Side-chain swaps in a nanobody designed against a Lactococcus formosensis GGDEF protein

The target was a GGDEF domain-containing protein from Lactococcus formosensis, and the sequence used may represent a single domain of it. The site addressed by the binder, a nanobody (VHH), spanned helices and neighbouring strands.

Target sequence: MSFFDIDNFKHINDHYGHSLGDYVLKEICVLIKKHLRETGENGQLFRYGGDEFFLLFRNRKGEEVRDIMELIAKQISGCVFQASSNTIKTSISVGVVEITDKVTRDQAIYRVDKHLYIAKENGKNQVYFK

Starting nanobody sequence: QVQLVESGGGSVQAGGSLRLSCAASGKTEYLFAMGWFRQAPGKEREGVAALRVGSRKTYYADSVKGRFTVSLDNAKNTVYLQMNSLKPEDTALYYCAAVNPIIRNFFSVESYDYWGQGTQVTVSA

Predicted complex (target, then binder):
Amino acid sequence: MSFFDIDNFKHINDHYGHSLGDYVLKEICVLIKKHLRETGENGQLFRYGGDEFFLLFRNRKGEEVRDIMELIAKQISGCVFQASSNTIKTSISVGVVEITDKVTRDQAIYRVDKHLYIAKENGKNQVYFK
Amino acid sequence: QVQLVESGGGSVQAGGSLRLSCAASGKTEYLFAMGWFRQAPGKEREGVAALRVGSRKTYYADSVKGRFTVSLDNAKNTVYLQMNSLKPEDTALYYCAAVNPIIRNFFSVESYDYWGQGTQVTVSA
Repeated sequence: MSFFDIDNFKHINDHYGHSLGDYVLKEICVLIKKHLRETGENGQLFRYGGDEFFLLFRNRKGEEVRDIMELIAKQISGCVFQASSNTIKTSISVGVVEITDKVTRDQAIYRVDKHLYIAKENGKNQVYFK
Repeated sequence: QVQLVESGGGSVQAGGSLRLSCAASGKTEYLFAMGWFRQAPGKEREGVAALRVGSRKTYYADSVKGRFTVSLDNAKNTVYLQMNSLKPEDTALYYCAAVNPIIRNFFSVESYDYWGQGTQVTVSA
């Protein structure tokens, strides 16, 4: 399981307006879904709220999810989002946890939220898994 | 399974400050969110401030933004509400609340499973 948000999304909204912020958010989702389709990964994308999302993978180890999310994060950070006369660059910060029979849903959600916090505190634009 | 104990309530004149505390005990591992609610006489209970325990992300009602600050001392399992520039309309019984499952509405009473007894805050003109 991964949990991620868009880095500096408030700044994007404040500087470019909420319409362009919504455009960037939508384009990030399109990019992620395209990546999953092209690589044959079984990830499911869920919006939690604002600019925060879950991406859930079945039958994947935490290290595998980390590696998948690192590729996705790299593609997003390398992308230029064009809207009207504006060019926008951004990135995502990602927390990852492995879901096993020994981990409850509430434990997994707590840990992934904490891992997202660590990724942001470590400088954003990165994946944290432990 | 989770017990919440509020403290720090009292009486203060308008413009003053108070700091509320909420100590959590019991099965507190992996709480998703903790929040502060208040209820004035004859009013419905309303959300004031909330915090996600993992990410430390904070949420404020518009009526308290810039005046109130919610914070967490994870080592003590204690959430605080720093209330500055208090107004008579802040007079209410203040409740601490907590939840294990993930929630989306941080200011809905129905989102929270655990509640404290409340601590009274009175702000005189």

Residues were numbered sequentially along each chain, not by an antibody convention. The target site comprised helical residues D106, Q107, I109, Y110, R111, D113, K114 and Y117, and strand residues F3, R47, Y48, G49 and E52. All structures and outcomes were computational predictions, assessed at the interface rather than measured. Each candidate was made from, and compared with, the working design, meaning the best sequence up to that point.

The swap R56G in CDR2 left the ranking essentially unchanged. Binder R56 had rested against target Y117, whereas glycine made no consistent contact. The arginine therefore seemed to contribute little, and the starting sequence remained the working design.

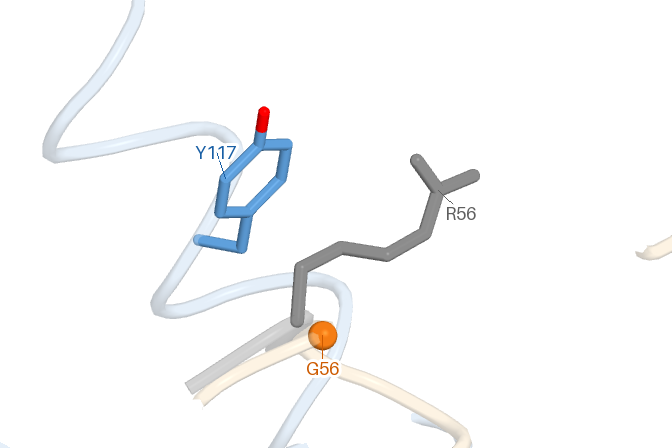
Binder swap R56G is shown beside target Y117, with the old side chain in gray, the new one in orange and the target in blue. Each close-up shows one of several predicted models, with close polar atoms joined by dashes; the text counts only contacts that most of the models share.

G54E, also in CDR2, produced a large predicted loss. Binder G54 had only grazed target Y110, D113, K114 and Y117, and with glutamate the nanobody could not be placed reliably. There may have been little room for a side chain here, particularly an acidic one near target D113.

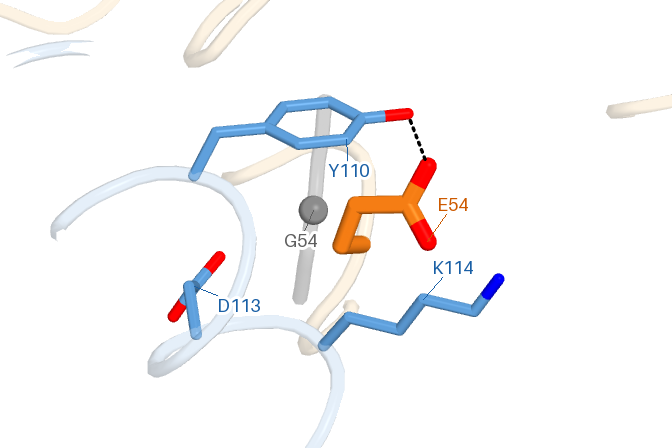
Binder swap G54E is shown with target Y110, D113 and K114.

The candidate combining G54A with R104I in CDR3 ranked lower. Binder R104 had hydrogen-bonded to the backbone of target R47 and Y48 while lying against Y48, and the new complex was too uncertain to interpret. An isoleucine side chain cannot make those bonds, and alanine may have crowded the target helix, so either swap could have been responsible.

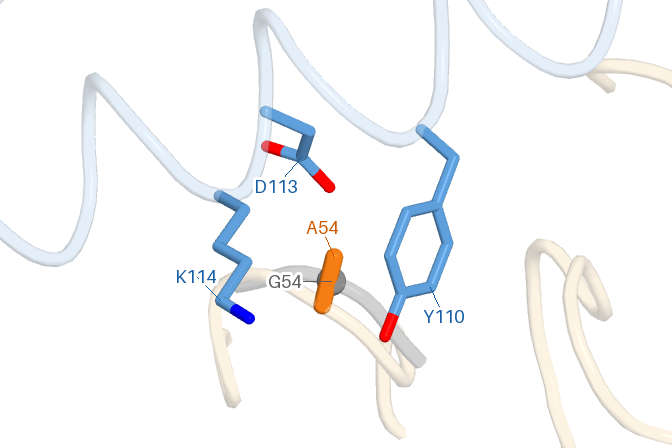
Binder swap G54A is shown with target Y110, D113 and K114.

With S55T in CDR2, predicted affinity decreased. Binder S55 had hydrogen-bonded to target D113 through both its backbone and its side chain, while the threonine version gave no dependable binding geometry. Threonine retains the hydroxyl, so its extra methyl group may have disturbed a close fit.

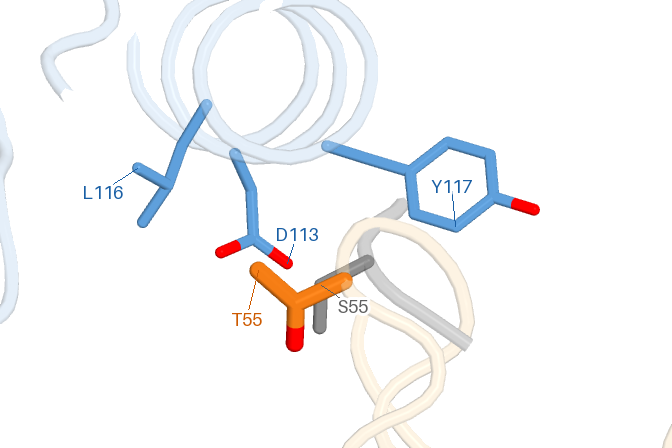
Binder swap S55T is shown with target D113, L116 and Y117.

Together, the CDR3 swaps N100H and I102L brought a large predicted gain. Binder H100, like the asparagine before it, only brushed target D106, and binder L102 sat against the same hydrophobic target residues as isoleucine had: Y48, F54 and I109. Leucine's different branching may have suited that patch, but the unchanged contacts did not explain the gain, and neither swap was tested alone. Both were carried into the working design.

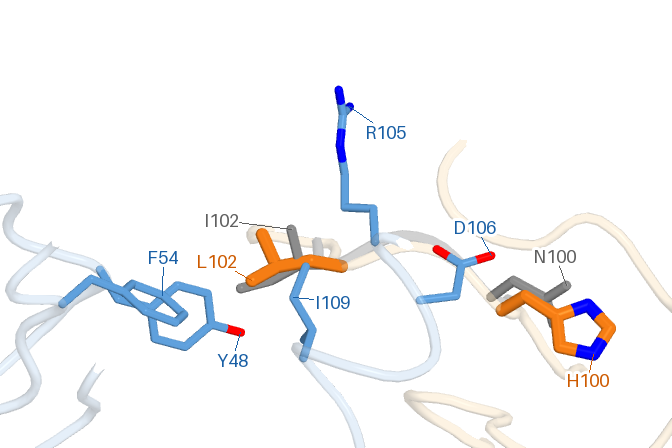
Binder swaps I102L and N100H are shown with target Y48, F54, R105, D106 and I109.

Y30F in CDR1 made no appreciable difference to predicted affinity. Phenylalanine lay against target Q107 and Y110 just as tyrosine had, suggesting that the hydroxyl was dispensable. The working design kept Y30.

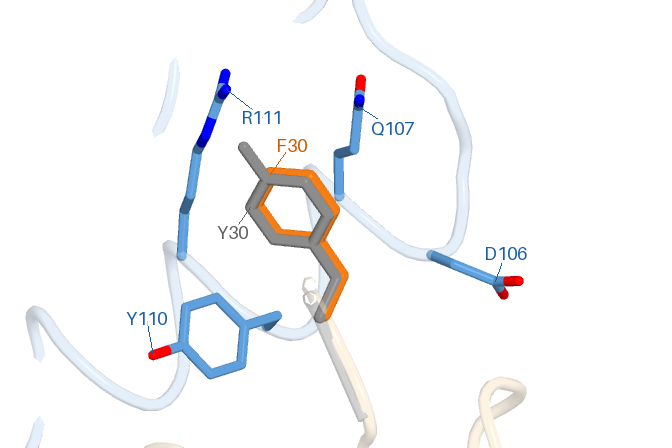
Binder swap Y30F is shown with target D106, Q107, Y110 and R111.

S55D was predicted to diminish binding sharply. Binder S55 had nestled against target D113 and hydrogen-bonded to it, and no trustworthy complex emerged with aspartate. Exchanging a hydroxyl donor for a carboxylate probably removed a bond and put like charges side by side.

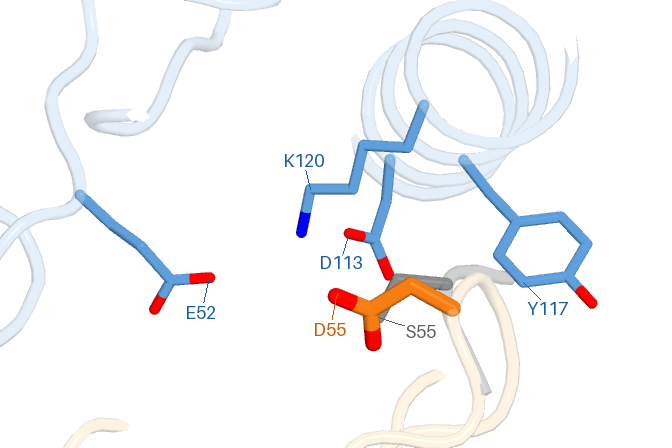
Binder swap S55D is shown with target E52, D113, Y117 and K120.

The CDR2 swap R52I ranked far lower. Binder R52 had formed salt bridges with target E52 and D113 and leaned on target F3, linking the strand and helical parts of the site. The isoleucine candidate had no well-defined placement, plausibly because a short, uncharged side chain could not pair with either acid.

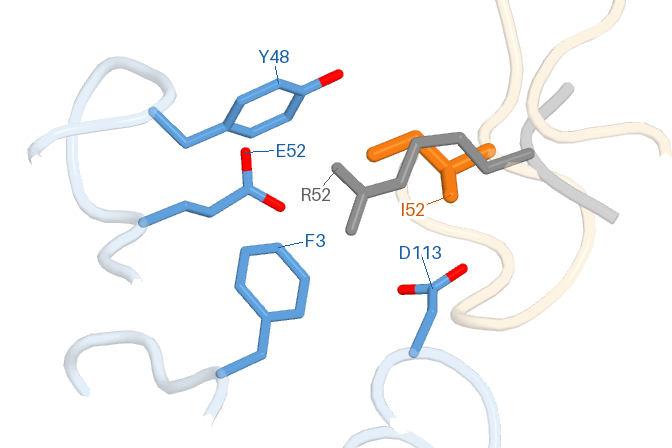
Binder swap R52I is shown with target F3, Y48, E52 and D113.

Pairing F32Y in CDR1 with R104M made the nanobody much less likely to bind, by the model. Binder Y32 kept the phenylalanine's contact with target I109 and added a hydrogen bond to target Y48, while binder K57 gained a salt bridge with target D51. Binder M104 still lay against target Y48 but lacked the arginine's hydrogen bonds to the backbone of R47 and Y48. Losing these may have outweighed the additions, although a cost from F32Y could not be excluded.

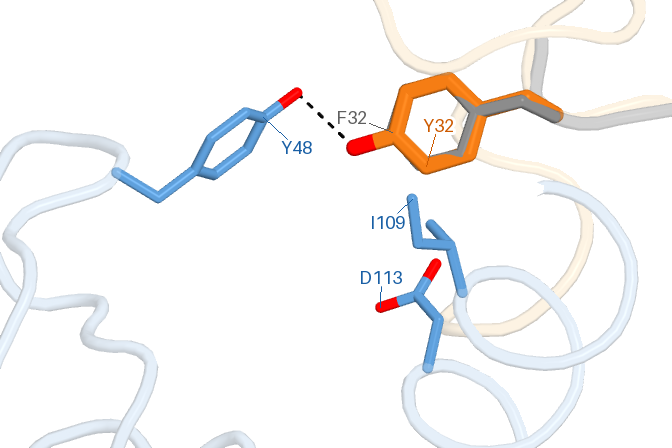
Binder swap F32Y is shown with target Y48, I109 and D113.

For F32M with V53N in CDR2, predicted affinity decreased steeply. Binder M32 retained the contact with target I109 and also reached D113, and binder K57 again paired with target D51. However, binder V53 had sat firmly against target Y110, which asparagine scarcely met. The loss could have reflected weaker hydrophobic packing at binder position 53, removal of the ring at 32, or both.

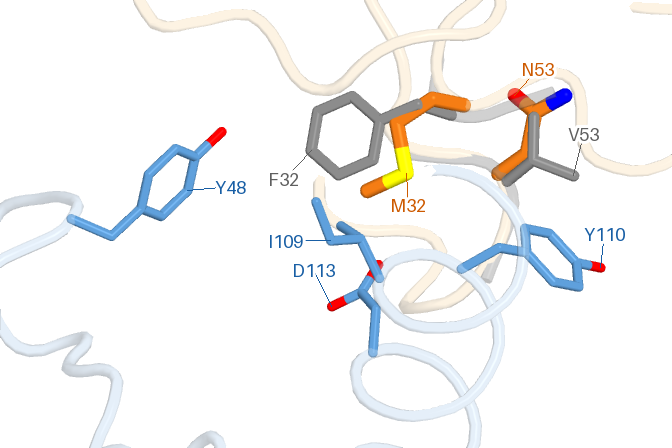
Binder swaps F32M and V53N are shown with target Y48, I109, Y110 and D113.

R56Y was predicted to boost binding. Like arginine, the new tyrosine rested on target Y117, and an aromatic ring may have been the better partner for that residue, consistent with arginine having offered no clear advantage over glycine. The gain came even though binder S55 lost its backbone hydrogen bond to target D113 and binder L102 lost contact with target F54. Y56 joined H100 and L102 in the working design.

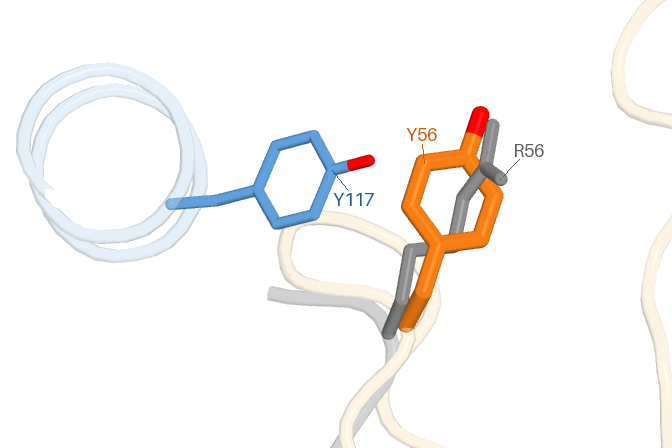
Binder swap R56Y is shown with target Y117.

The candidate carrying F32Y and G54R ranked much lower. Binder F32 had contacted target I109, with binder G54 skimming the helical surface, but the altered nanobody could not be positioned with confidence. Crowding by arginine would fit the losses in the other candidates that replaced G54, although F32Y had also appeared in an earlier loss.

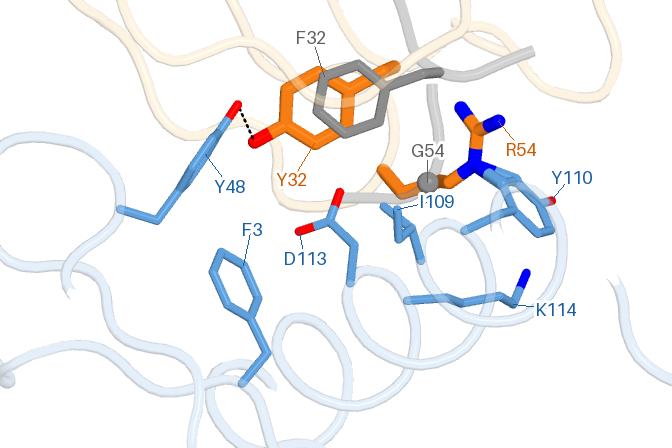
Binder swaps G54R and F32Y are shown with target F3, Y48, I109, Y110, D113 and K114.

Y30N with H100R ranked about level with the working design. Binder N30 preserved the tyrosine's contacts with target Q107 and Y110, and binder R100 met target D106 more fully than histidine had. Both positions appeared tolerant, though opposing effects might have cancelled. Neither swap was retained.

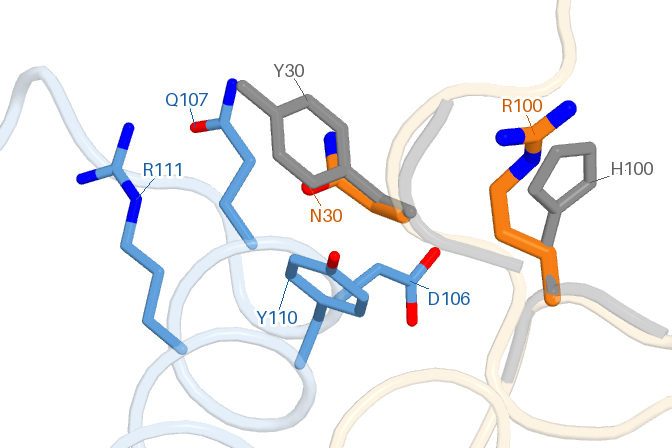
Binder swaps Y30N and H100R are shown with target D106, Q107, Y110 and R111.

I103Y in CDR3 led to a large predicted loss. Binder I103 had hydrogen-bonded through its backbone to target Y48, and the tyrosine candidate yielded no reliable structure of the complex. Because tyrosine offers the same backbone groups, that contact alone did not explain the result; the bulkier ring may have displaced the loop.

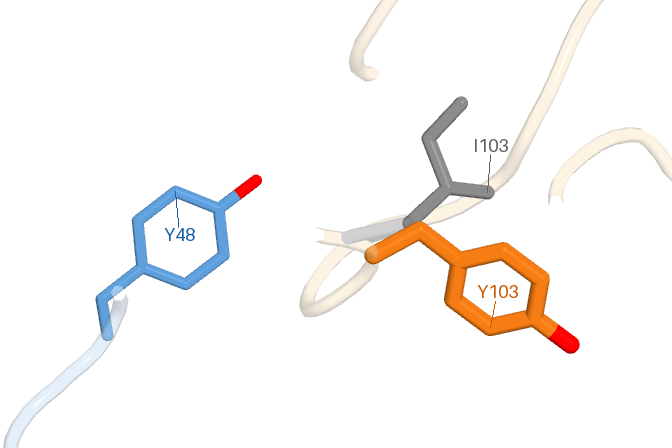
Binder swap I103Y is shown with target Y48.

Combining Y30F with Y59D in CDR2 was predicted to diminish binding greatly. Binder Y30 had lain against target Q107 and Y110, and binder Y59 had made only glancing contact with target E52; the new contacts were uncertain. Since Y30F alone had been neutral in an earlier working design, Y59D was the likelier cause, perhaps through repulsion from target E52 or lost support for the binder's own loops.

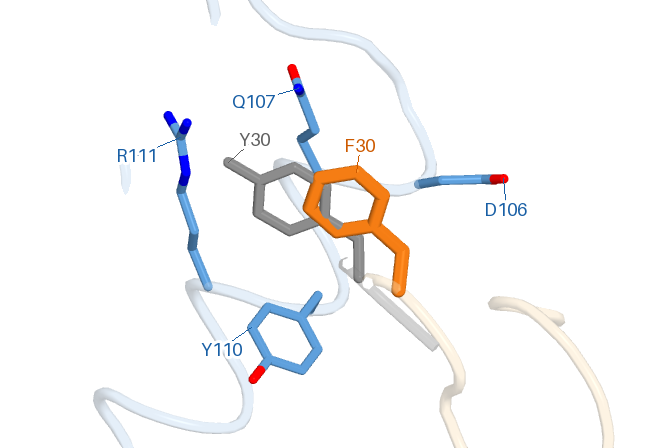
Binder swap Y30F is shown with target D106, Q107, Y110 and R111.

With R52Y, the model rated the nanobody far less likely to bind. Binder R52 had bridged target E52 and D113, and no convincing arrangement was found with tyrosine. As with isoleucine, the missing positive charge was a plausible cause.

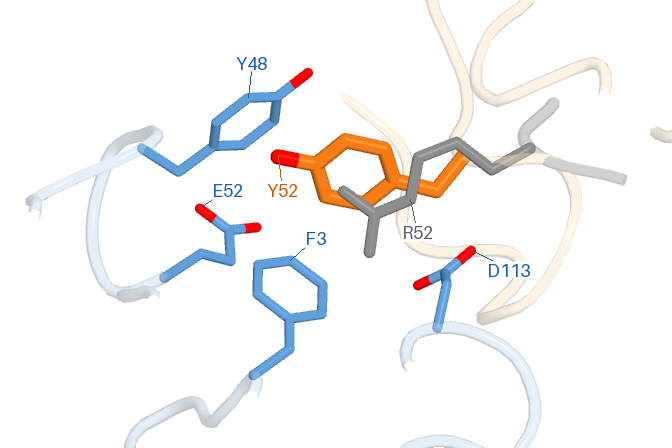
Binder swap R52Y is shown with target F3, Y48, E52 and D113.

The best design overall carried R56Y, N100H and I102L. It ranked far higher than the starting nanobody, and its interface was predicted with confidence.

Final nanobody sequence: QVQLVESGGGSVQAGGSLRLSCAASGKTEYLFAMGWFRQAPGKEREGVAALRVGSYKTYYADSVKGRFTVSLDNAKNTVYLQMNSLKPEDTALYYCAAVHPLIRNFFSVESYDYWGQGTQVTVSA

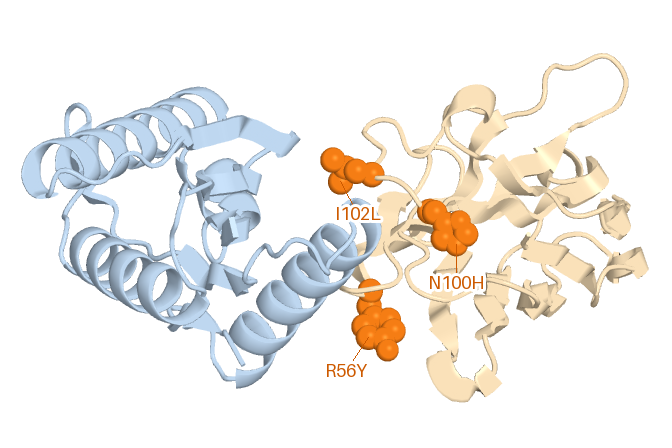
The whole final complex is shown with the target in pale blue, the binder in pale orange and the side chains that differ from the start as orange spheres.

Taken together, the predictions favored a binder that met target E52 and D113 with positive charge and hydrogen-bond donors. Binder R52 bridged both acids, the small hydroxyl side chain of S55 engaged target D113, and binder K57, which was never varied, paired with target E52. Along the target strand at R47 and Y48, the favored designs kept the hydrogen bonds made by the binder's I103 backbone and R104 side chain. Around these polar contacts, the predictions favored tyrosine at binder position 56 against target Y117 and, in combination with H100, leucine at 102 against target Y48 and I109. Hydrophobic binder residues F32 and V53 also seemed worth keeping, though they were changed only in paired swaps, while positions 30 and 100 appeared more permissive.

The predictions argued against adding a side chain at binder G54, enlarging S55 or I103, removing the arginine at 52 or, less certainly, at 104, and placing acidic residues near target E52 and D113. New hydrogen bonds or salt bridges did not by themselves ensure a predicted gain when established contacts were lost alongside them.